Side chains at the interface of a DUF3572 minibinder

The starting design is a helical minibinder of 87 residues. It lays its second, third and fourth helices against a DUF3572 family protein from an unclassified Methylobacterium, with hydrophobic contacts in the middle and salt bridges at the edges.

The target, possibly one domain of the protein: MNRKSLQDDGSTRATAADHNLAVDVLGWMVADEDRLFPFLNATGLSPEDVRASLSDPAFLVGVLDHVMGDEPVLLACAQGLDIKPERIAAAWRRLSPQQSDEF

The starting binder: SSEEVEELEEKFDEVLRRARERGGMSEEELRELLRLIRRIAEASGSPDAVRRFAKRLFRELFLPGPDDLGELVDRFVRHILRRARRR

Modelled complex:
Amino acid sequence: MNRKSLQDDGSTRATAADHNLAVDVLGWMVADEDRLFPFLNATGLSPEDVRASLSDPAFLVGVLDHVMGDEPVLLACAQGLDIKPERIAAAWRRLSPQQSDEF
Amino acid sequence: SSEEVEELEEKFDEVLRRARERGGMSEEELRELLRLIRRIAEASGSPDAVRRFAKRLFRELFLPGPDDLGELVDRFVRHILRRARRR
């Protein structure tokens, strides 16, 4: 785990639980076409592109990006998964490669 | 288990086959396949049936390892069946 216990509290590093949560979010989204198709349109993905992206962790980050970028969607997702929206935000932060201030 | 379920399954097979023959899936086809899976869930109530059709759809949408696809299918099946059990 950590040999020094400096900053390794789990908040800076993604876990298997974060990955599983991202998969839960995707499953929630795909089960409702009113959630899925706005995501595909907003990201410019086609079914072909999605196929390539599942083998790439960046696709799951993109799913969380979409949810995090639209608060009504985030709240609906949290309700649909019966979790707090903060849990989704934490997974998104740990899985995201960027610390961006770019938006 | 009804004649309705068999008709829905046949239509699912037809739409999926056409998409595969064309080498890609349109958004309209994806929407129709998802609606068909929902209708199969409503008519059959069978988690196994929904799982089989969802797996076939997601295999066209994703290039997964078996474990990744299985988790996605399980989550999808729960959401679909929860809606179908609203009597």

Every structure and outcome here comes from computed predictions, and none is measured. Each variant is built on the best design so far, the incumbent, and its substitutions are kept only if it takes that place.

The binder's Leu72 rests on the target's Val23 and Leu26. With Leu72→Tyr, is predicted binding stronger or weaker? Much weaker. Tyrosine adds the target's Leu54, but the binder's Phe62 loses the target's Leu26. The larger ring may crowd this hydrophobic patch.

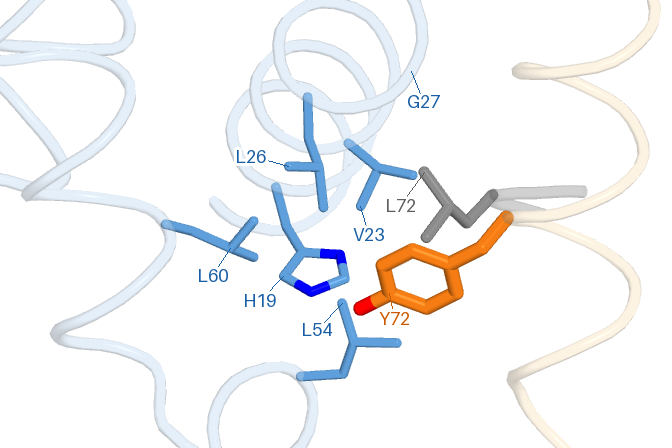
Leu72→Tyr near the target's Val23, Leu26 and Leu54, with the old side chain gray, the new one orange and target residues blue. These views use one predicted model apiece and draw its polar contacts as dashes; the text follows the consensus of the predictions, so the two can differ.

The binder's Glu27 lies against the target's Phe37, while its Glu60 grazes the target's Arg51. Suppose Glu27→Ile/Glu60→Tyr were present: would we expect a poorer binder? Yes, far poorer. The variant cannot be placed reliably on the target, so no contacts explain the loss, and neither substitution can be singled out.

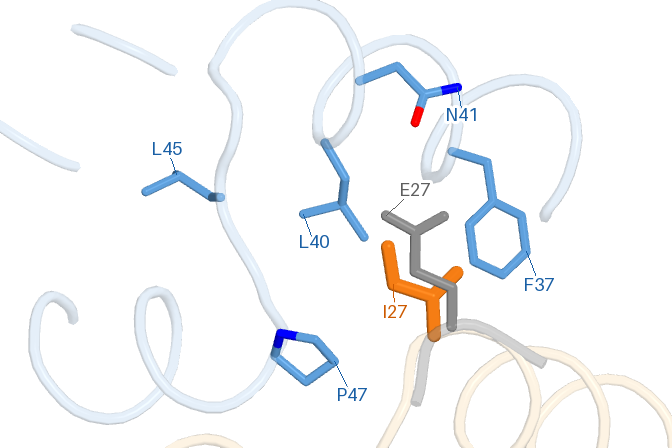
Glu27→Ile, with the target's Phe37, Leu40 and Pro47.

The binder's Leu30 touches the target's Phe37 and Pro47. Is Leu30→Tyr predicted to bind worse? No, better, and it becomes the incumbent. The binder shifts, and tyrosine meets the target's Leu36 and Phe37 while hydrogen bonding to the backbone of its Val30. The binder's Arg31 gains a salt bridge to the target's Asp34. A ring tipped with a hydroxyl probably suits this spot, where nonpolar side chains adjoin accessible backbone.

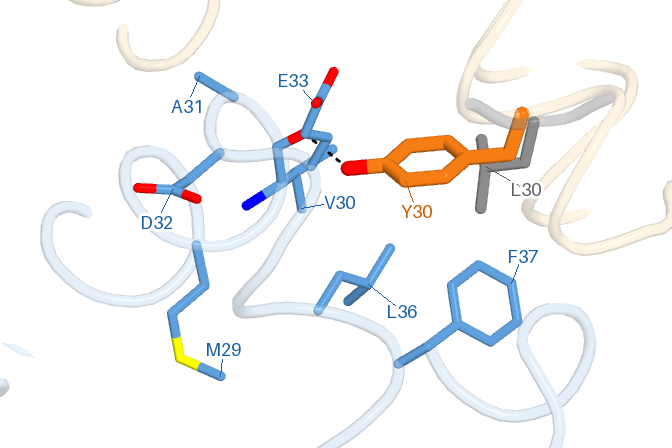
Leu30→Tyr by the target's Val30, Leu36 and Phe37, with the old binder overlaid on the new pose.

The binder's His79 now hydrogen bonds to the target's Asp24 and touches its Gly27 and Trp28. Does His79→Gln improve predicted binding? Yes, and it is carried forward. Glutamine lies against the target's Trp28 and Ala31 and hydrogen bonds to the backbone of its Gly80, a partner that the flexible amide may reach more easily.

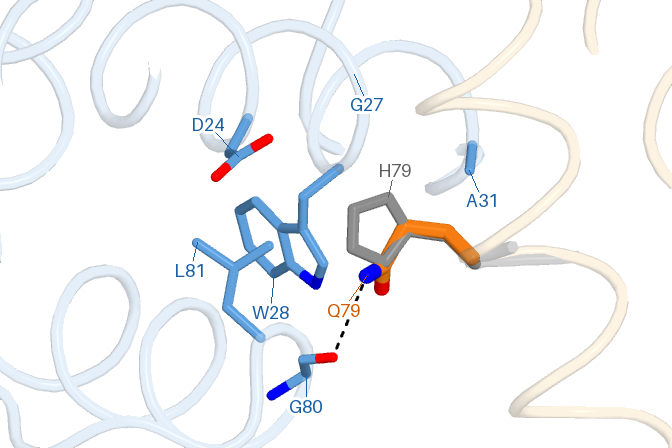
His79→Gln, with the target's Asp24, Trp28, Ala31 and Gly80.

The binder's Arg75 touches the target's Val23 and forms a salt bridge with its Asp24. Which way does Arg75→Gln move predicted binding? Downward. Glutamine contacts the target's Asp24, Gly27 and Leu81, but it is neutral, and losing the charge pair is the likely cost.

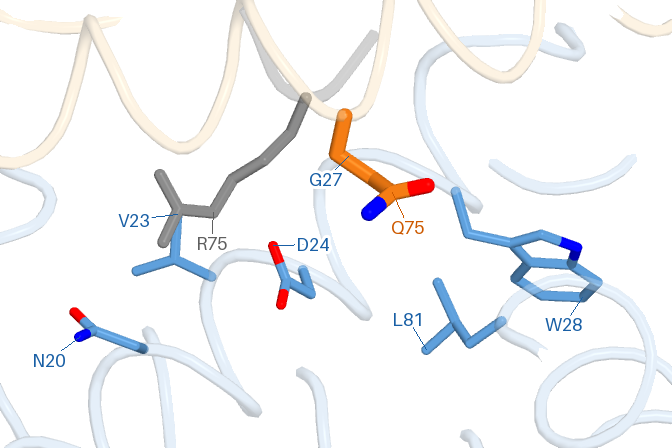
Arg75→Gln, with the target's Val23, Asp24 and Leu81.

The binder's Gln79 holds the target's Trp28, Ala31 and Gly80 backbone. Should Gln79→Tyr bind more strongly or more weakly? More weakly, by prediction. Like histidine, tyrosine hydrogen bonds to the target's Asp24 and misses its Gly80. Tyrosine also touches the target's Leu81, but the backbone bond seems to be worth more.

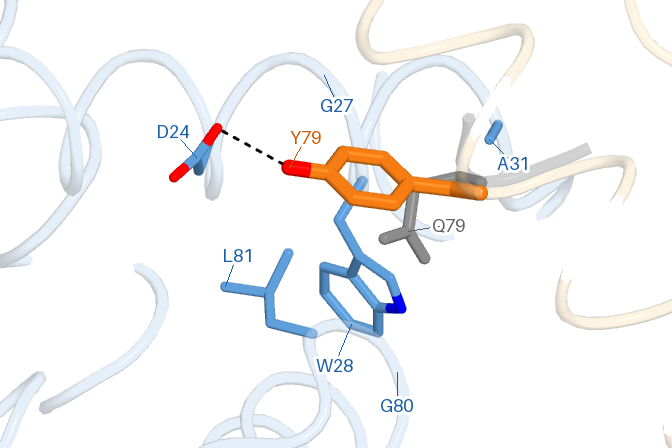
Gln79→Tyr, with the target's Asp24, Trp28, Gly80 and Leu81.

The binder's Phe62 sits on the target's Val30, Pro47 and Val50, and its Arg75 pairs with the target's Asp24. Would Phe62→Leu/Arg75→Val make a poorer binder? Yes, the prediction is poorer. The pose shifts, leucine moves to the target's Val50, Arg51 and Leu54, and valine cannot form the salt bridge. The binder's Glu71 also nears the like-charged Asp24 of the target. Either substitution could be responsible.

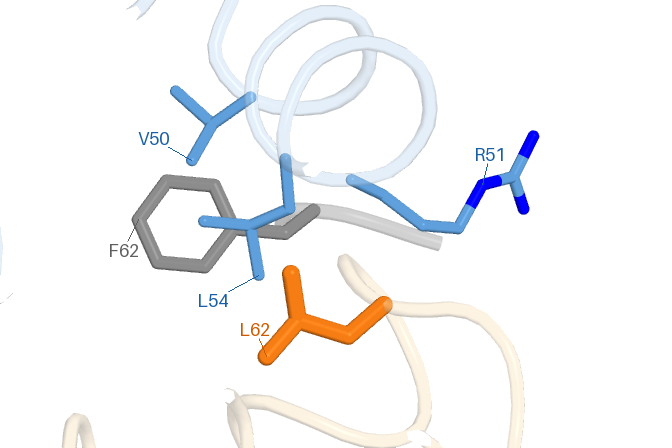
Phe62→Leu by the target's Val50, Arg51 and Leu54, with the old binder overlaid on the new pose.

The binder's Glu71 has no steady partner, unlike its Phe62 in that hydrophobic patch. Is Phe62→Leu/Glu71→Arg expected to bind worse? Yes, worse. Arginine gains a salt bridge to the target's Asp24 and a hydrogen bond to its Asn20 backbone, but the pose shifts and leucine again leaves the target's Val30 and Pro47. The shared pattern suggests that the ring matters, though leucine is never tested alone.

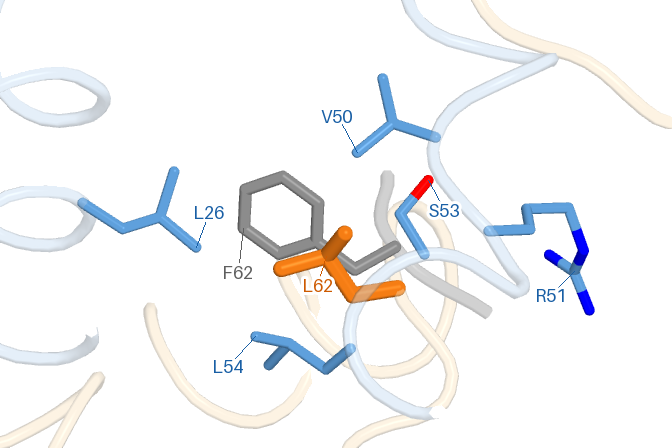
Phe62→Leu by the target's Leu26, Val50 and Leu54, with the old binder overlaid on the new pose.

Does Phe62→Pro, replacing the ring that touches the target's Val30, Pro47 and Val50, raise predicted binding? No, it falls steeply. Proline lands on the target's Leu40, Leu45, Ser46 and Pro47, and the binder's Leu61 loses its contact with that Pro47. Besides removing the ring, proline probably distorts the end of the third helix.

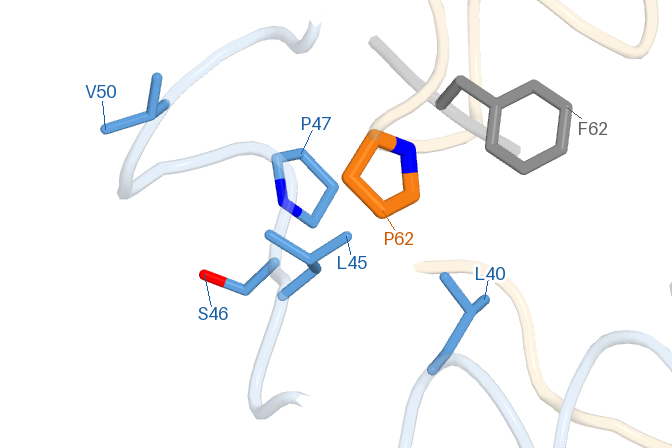
Phe62→Pro by the target's Leu40, Leu45 and Pro47, with the old binder overlaid on the new pose.

The binder's Leu63, in a loop, touches the target's Glu48 and bonds through its backbone to the target's Arg51. The binder's Arg82 hydrogen bonds to the target's Gly80 backbone. In which direction does Leu63→Gly/Arg82→Lys take predicted binding? Upward, giving a new incumbent. Glycine keeps the backbone bond, which needs no side chain. Lysine bonds to the backbone of the target's Gln79 and Gly80 and pairs with its Asp82. That charge pair may help, but the two substitutions cannot be separated.

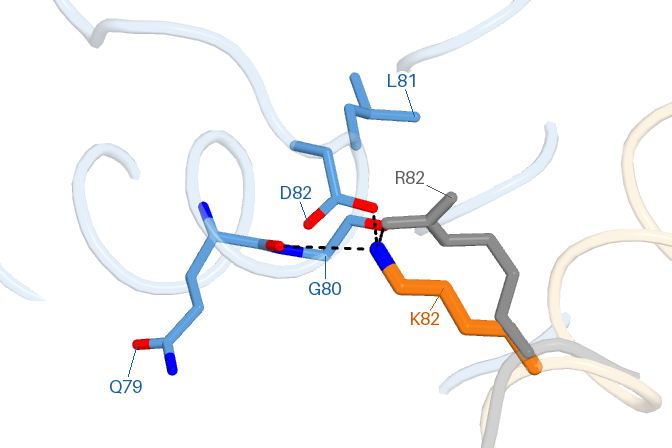
Arg82→Lys, with the target's Gln79, Gly80 and Asp82.

The binder's Arg75 still meets the target's Val23 and Asp24. Is Arg75→Leu predicted to be stronger or weaker? Weaker. Leucine touches both residues and loses only the salt bridge, which strengthens the inference that this position needs its charge.

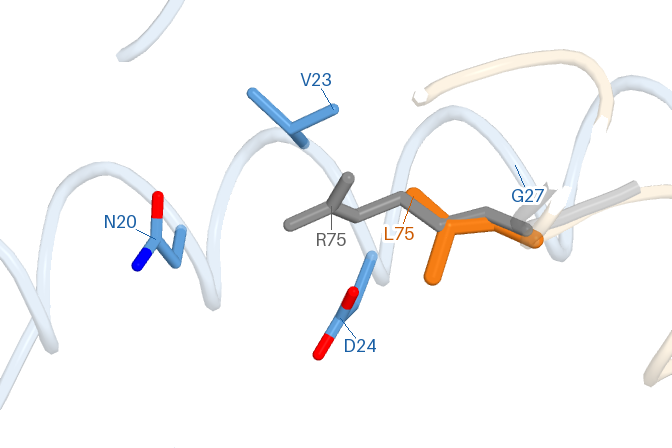
Arg75→Leu, with the target's Val23 and Asp24.

The binder's Asp67 holds the target's Arg51 through a salt bridge and a backbone hydrogen bond. Suppose we had Asp67→Glu: would predicted binding suffer? No, it is about as good, and the incumbent stays. Glutamate keeps the backbone bond and trades the salt bridge for contact with the target's Arg51 and Ala52, apparently an even exchange.

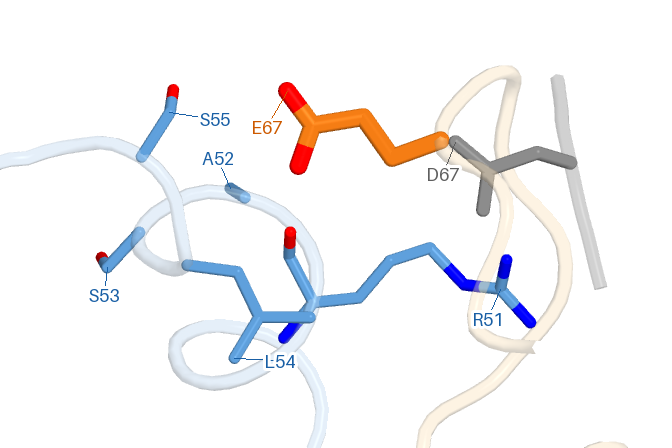
Asp67→Glu, with the target's Arg51 and Ala52.

In this incumbent, the binder's Leu72 touches just the target's Leu26. Is Leu72→Tyr predicted to bind worse here? Yes, far worse. Tyrosine leaves the target's Leu26 for its Val23 and Leu54, and the binder's Gly63 and Asp67 lose their backbone bonds to the target's Arg51. Again the ring seems to displace its neighbors.

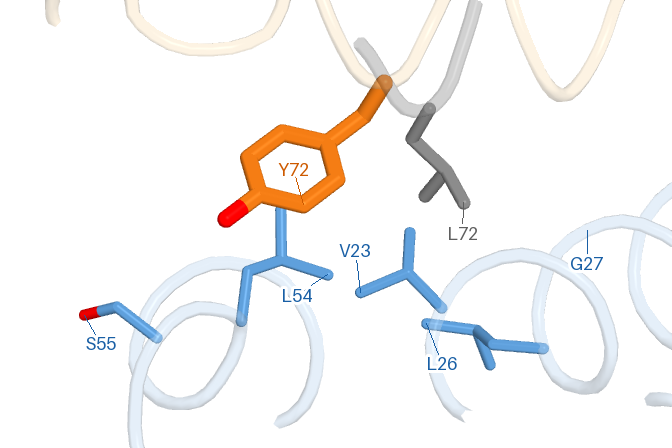
Leu72→Tyr, with the target's Val23, Leu26 and Leu54.

The binder's Glu27 and Tyr30 both touch the target's Phe37, and Tyr30 also bonds to the backbone of the target's Val30 and Asp32. Does Glu27→Ser/Tyr30→Leu improve predicted binding? No, it is much worse. The pose shifts, both new residues touch the target's Pro47, and the binder's Arg31 loses the target's Asp34. Leucine cannot make the hydroxyl's bonds, a likely cost, though serine may contribute.

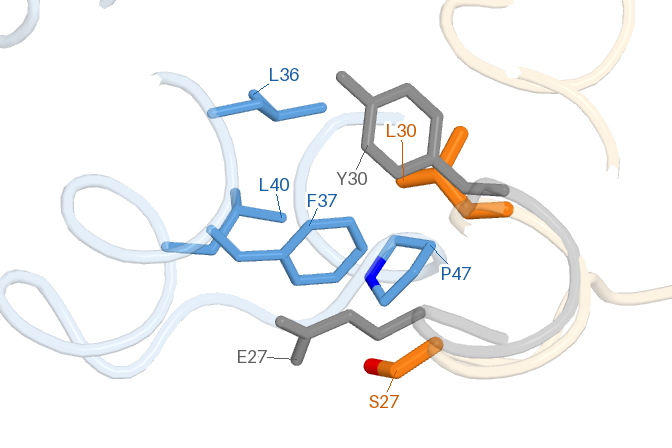
Tyr30→Leu and Glu27→Ser by the target's Leu36, Phe37 and Pro47, with the old binder overlaid on the new pose.

The binder's Leu34 covers the target's Ala31, Asp32 and Glu33. Which way does Leu34→Lys send predicted binding? Downward. Lysine bonds to the backbone of the target's Val30 and Asp32, but the binder's Arg31 loses the target's Glu33. Perhaps the added charge unsettles an already satisfied network.

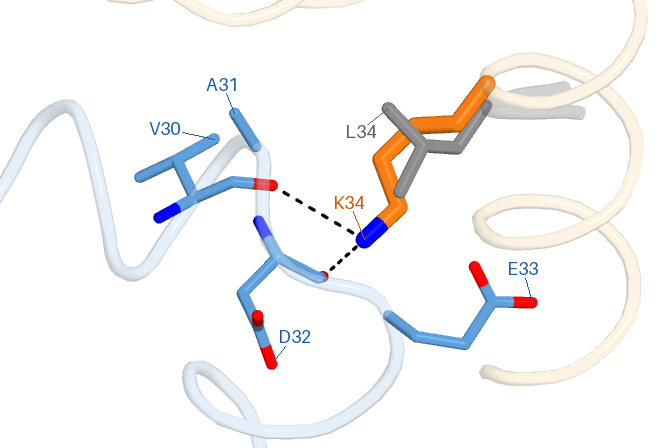
Leu34→Lys, with the target's Val30, Ala31, Asp32 and Glu33.

The binder's Leu61 touches the target's Phe37 and Pro47, and its Leu72 the target's Leu26. Is Leu61→Phe/Leu72→Tyr expected to be stronger or weaker? Weaker. Phenylalanine adds the target's Leu40, while tyrosine again abandons its Leu26. Since tyrosine alone costs more, phenylalanine may offset some of the loss, but it is untested by itself.

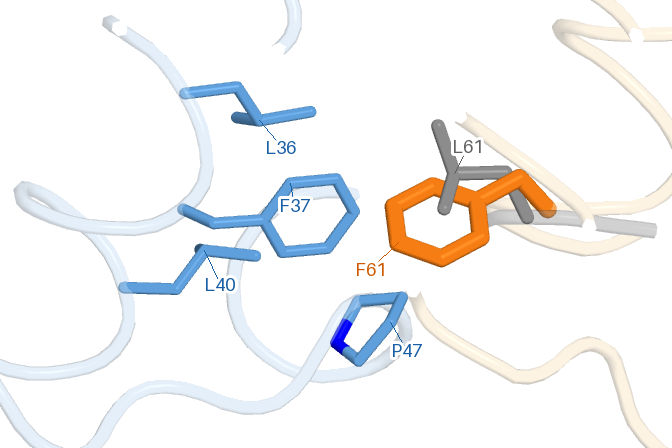
Leu61→Phe, with the target's Phe37, Leu40 and Pro47.

The binder's Tyr30 bonds to the target's backbone, and its Arg38 pairs with the target's Glu33. Would Tyr30→Leu/Arg38→Phe give a poorer binder? Yes, by prediction. The pose shifts, leucine lacks the backbone bonds, and phenylalanine finds no steady partner. Both losses plausibly count.

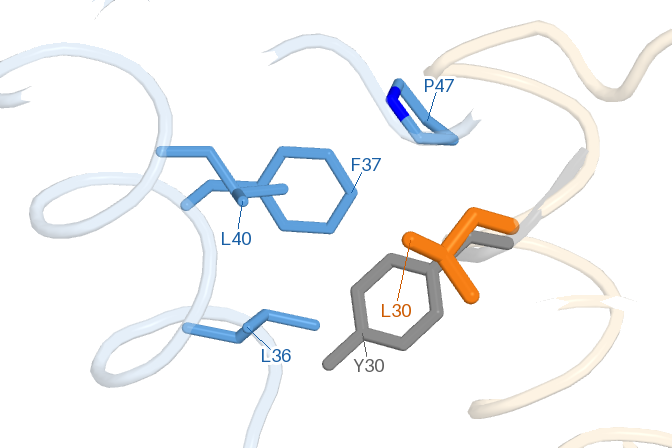
Tyr30→Leu by the target's Leu36, Phe37 and Pro47, with the old binder overlaid on the new pose.

The best design overall carries Leu30→Tyr/Leu63→Gly/His79→Gln/Arg82→Lys. It is predicted to bind far better than the start, with a confidently modelled interface.

Its sequence: SSEEVEELEEKFDEVLRRARERGGMSEEEYRELLRLIRRIAEASGSPDAVRRFAKRLFRELFGPGPDDLGELVDRFVRQILKRARRR

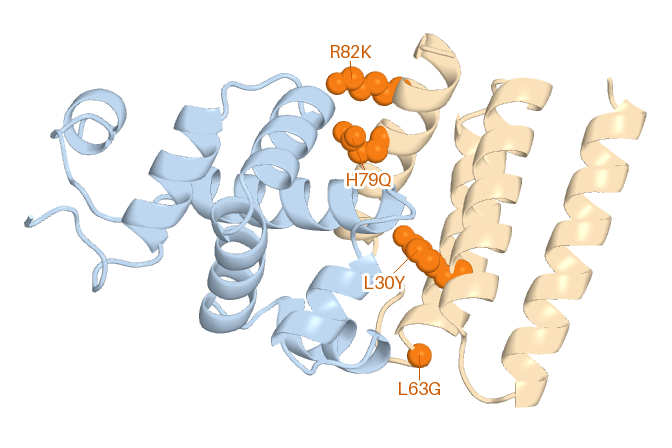
The final complex, with the target pale blue, the binder pale orange and side chains that differ from the start as orange spheres.

What does this target want? The predictions favor a hydrophobic center, with the binder's Phe58, Phe62 and Phe76 around the target's Val30, and a leucine at binder position 72 against the target's Leu26. Around that center, they favor side chains that reach the target's backbone: tyrosine at binder position 30 for the target's Val30 and Asp32, and glutamine at binder position 79 for its Gly80.

At the acidic edges they favor positive charge, most clearly the binder's Arg75 against the target's Asp24. The binder's Arg31, Arg38, Lys82 and Arg83 make further pairs. The binder's loop holds the target's Arg51 largely through backbone and accepts either acid at position 67. On the binder, the predictions argue against tyrosine at 72 or 79, a neutral residue at 75, lysine at 34, proline at 62 and, less certainly, leucine at 62.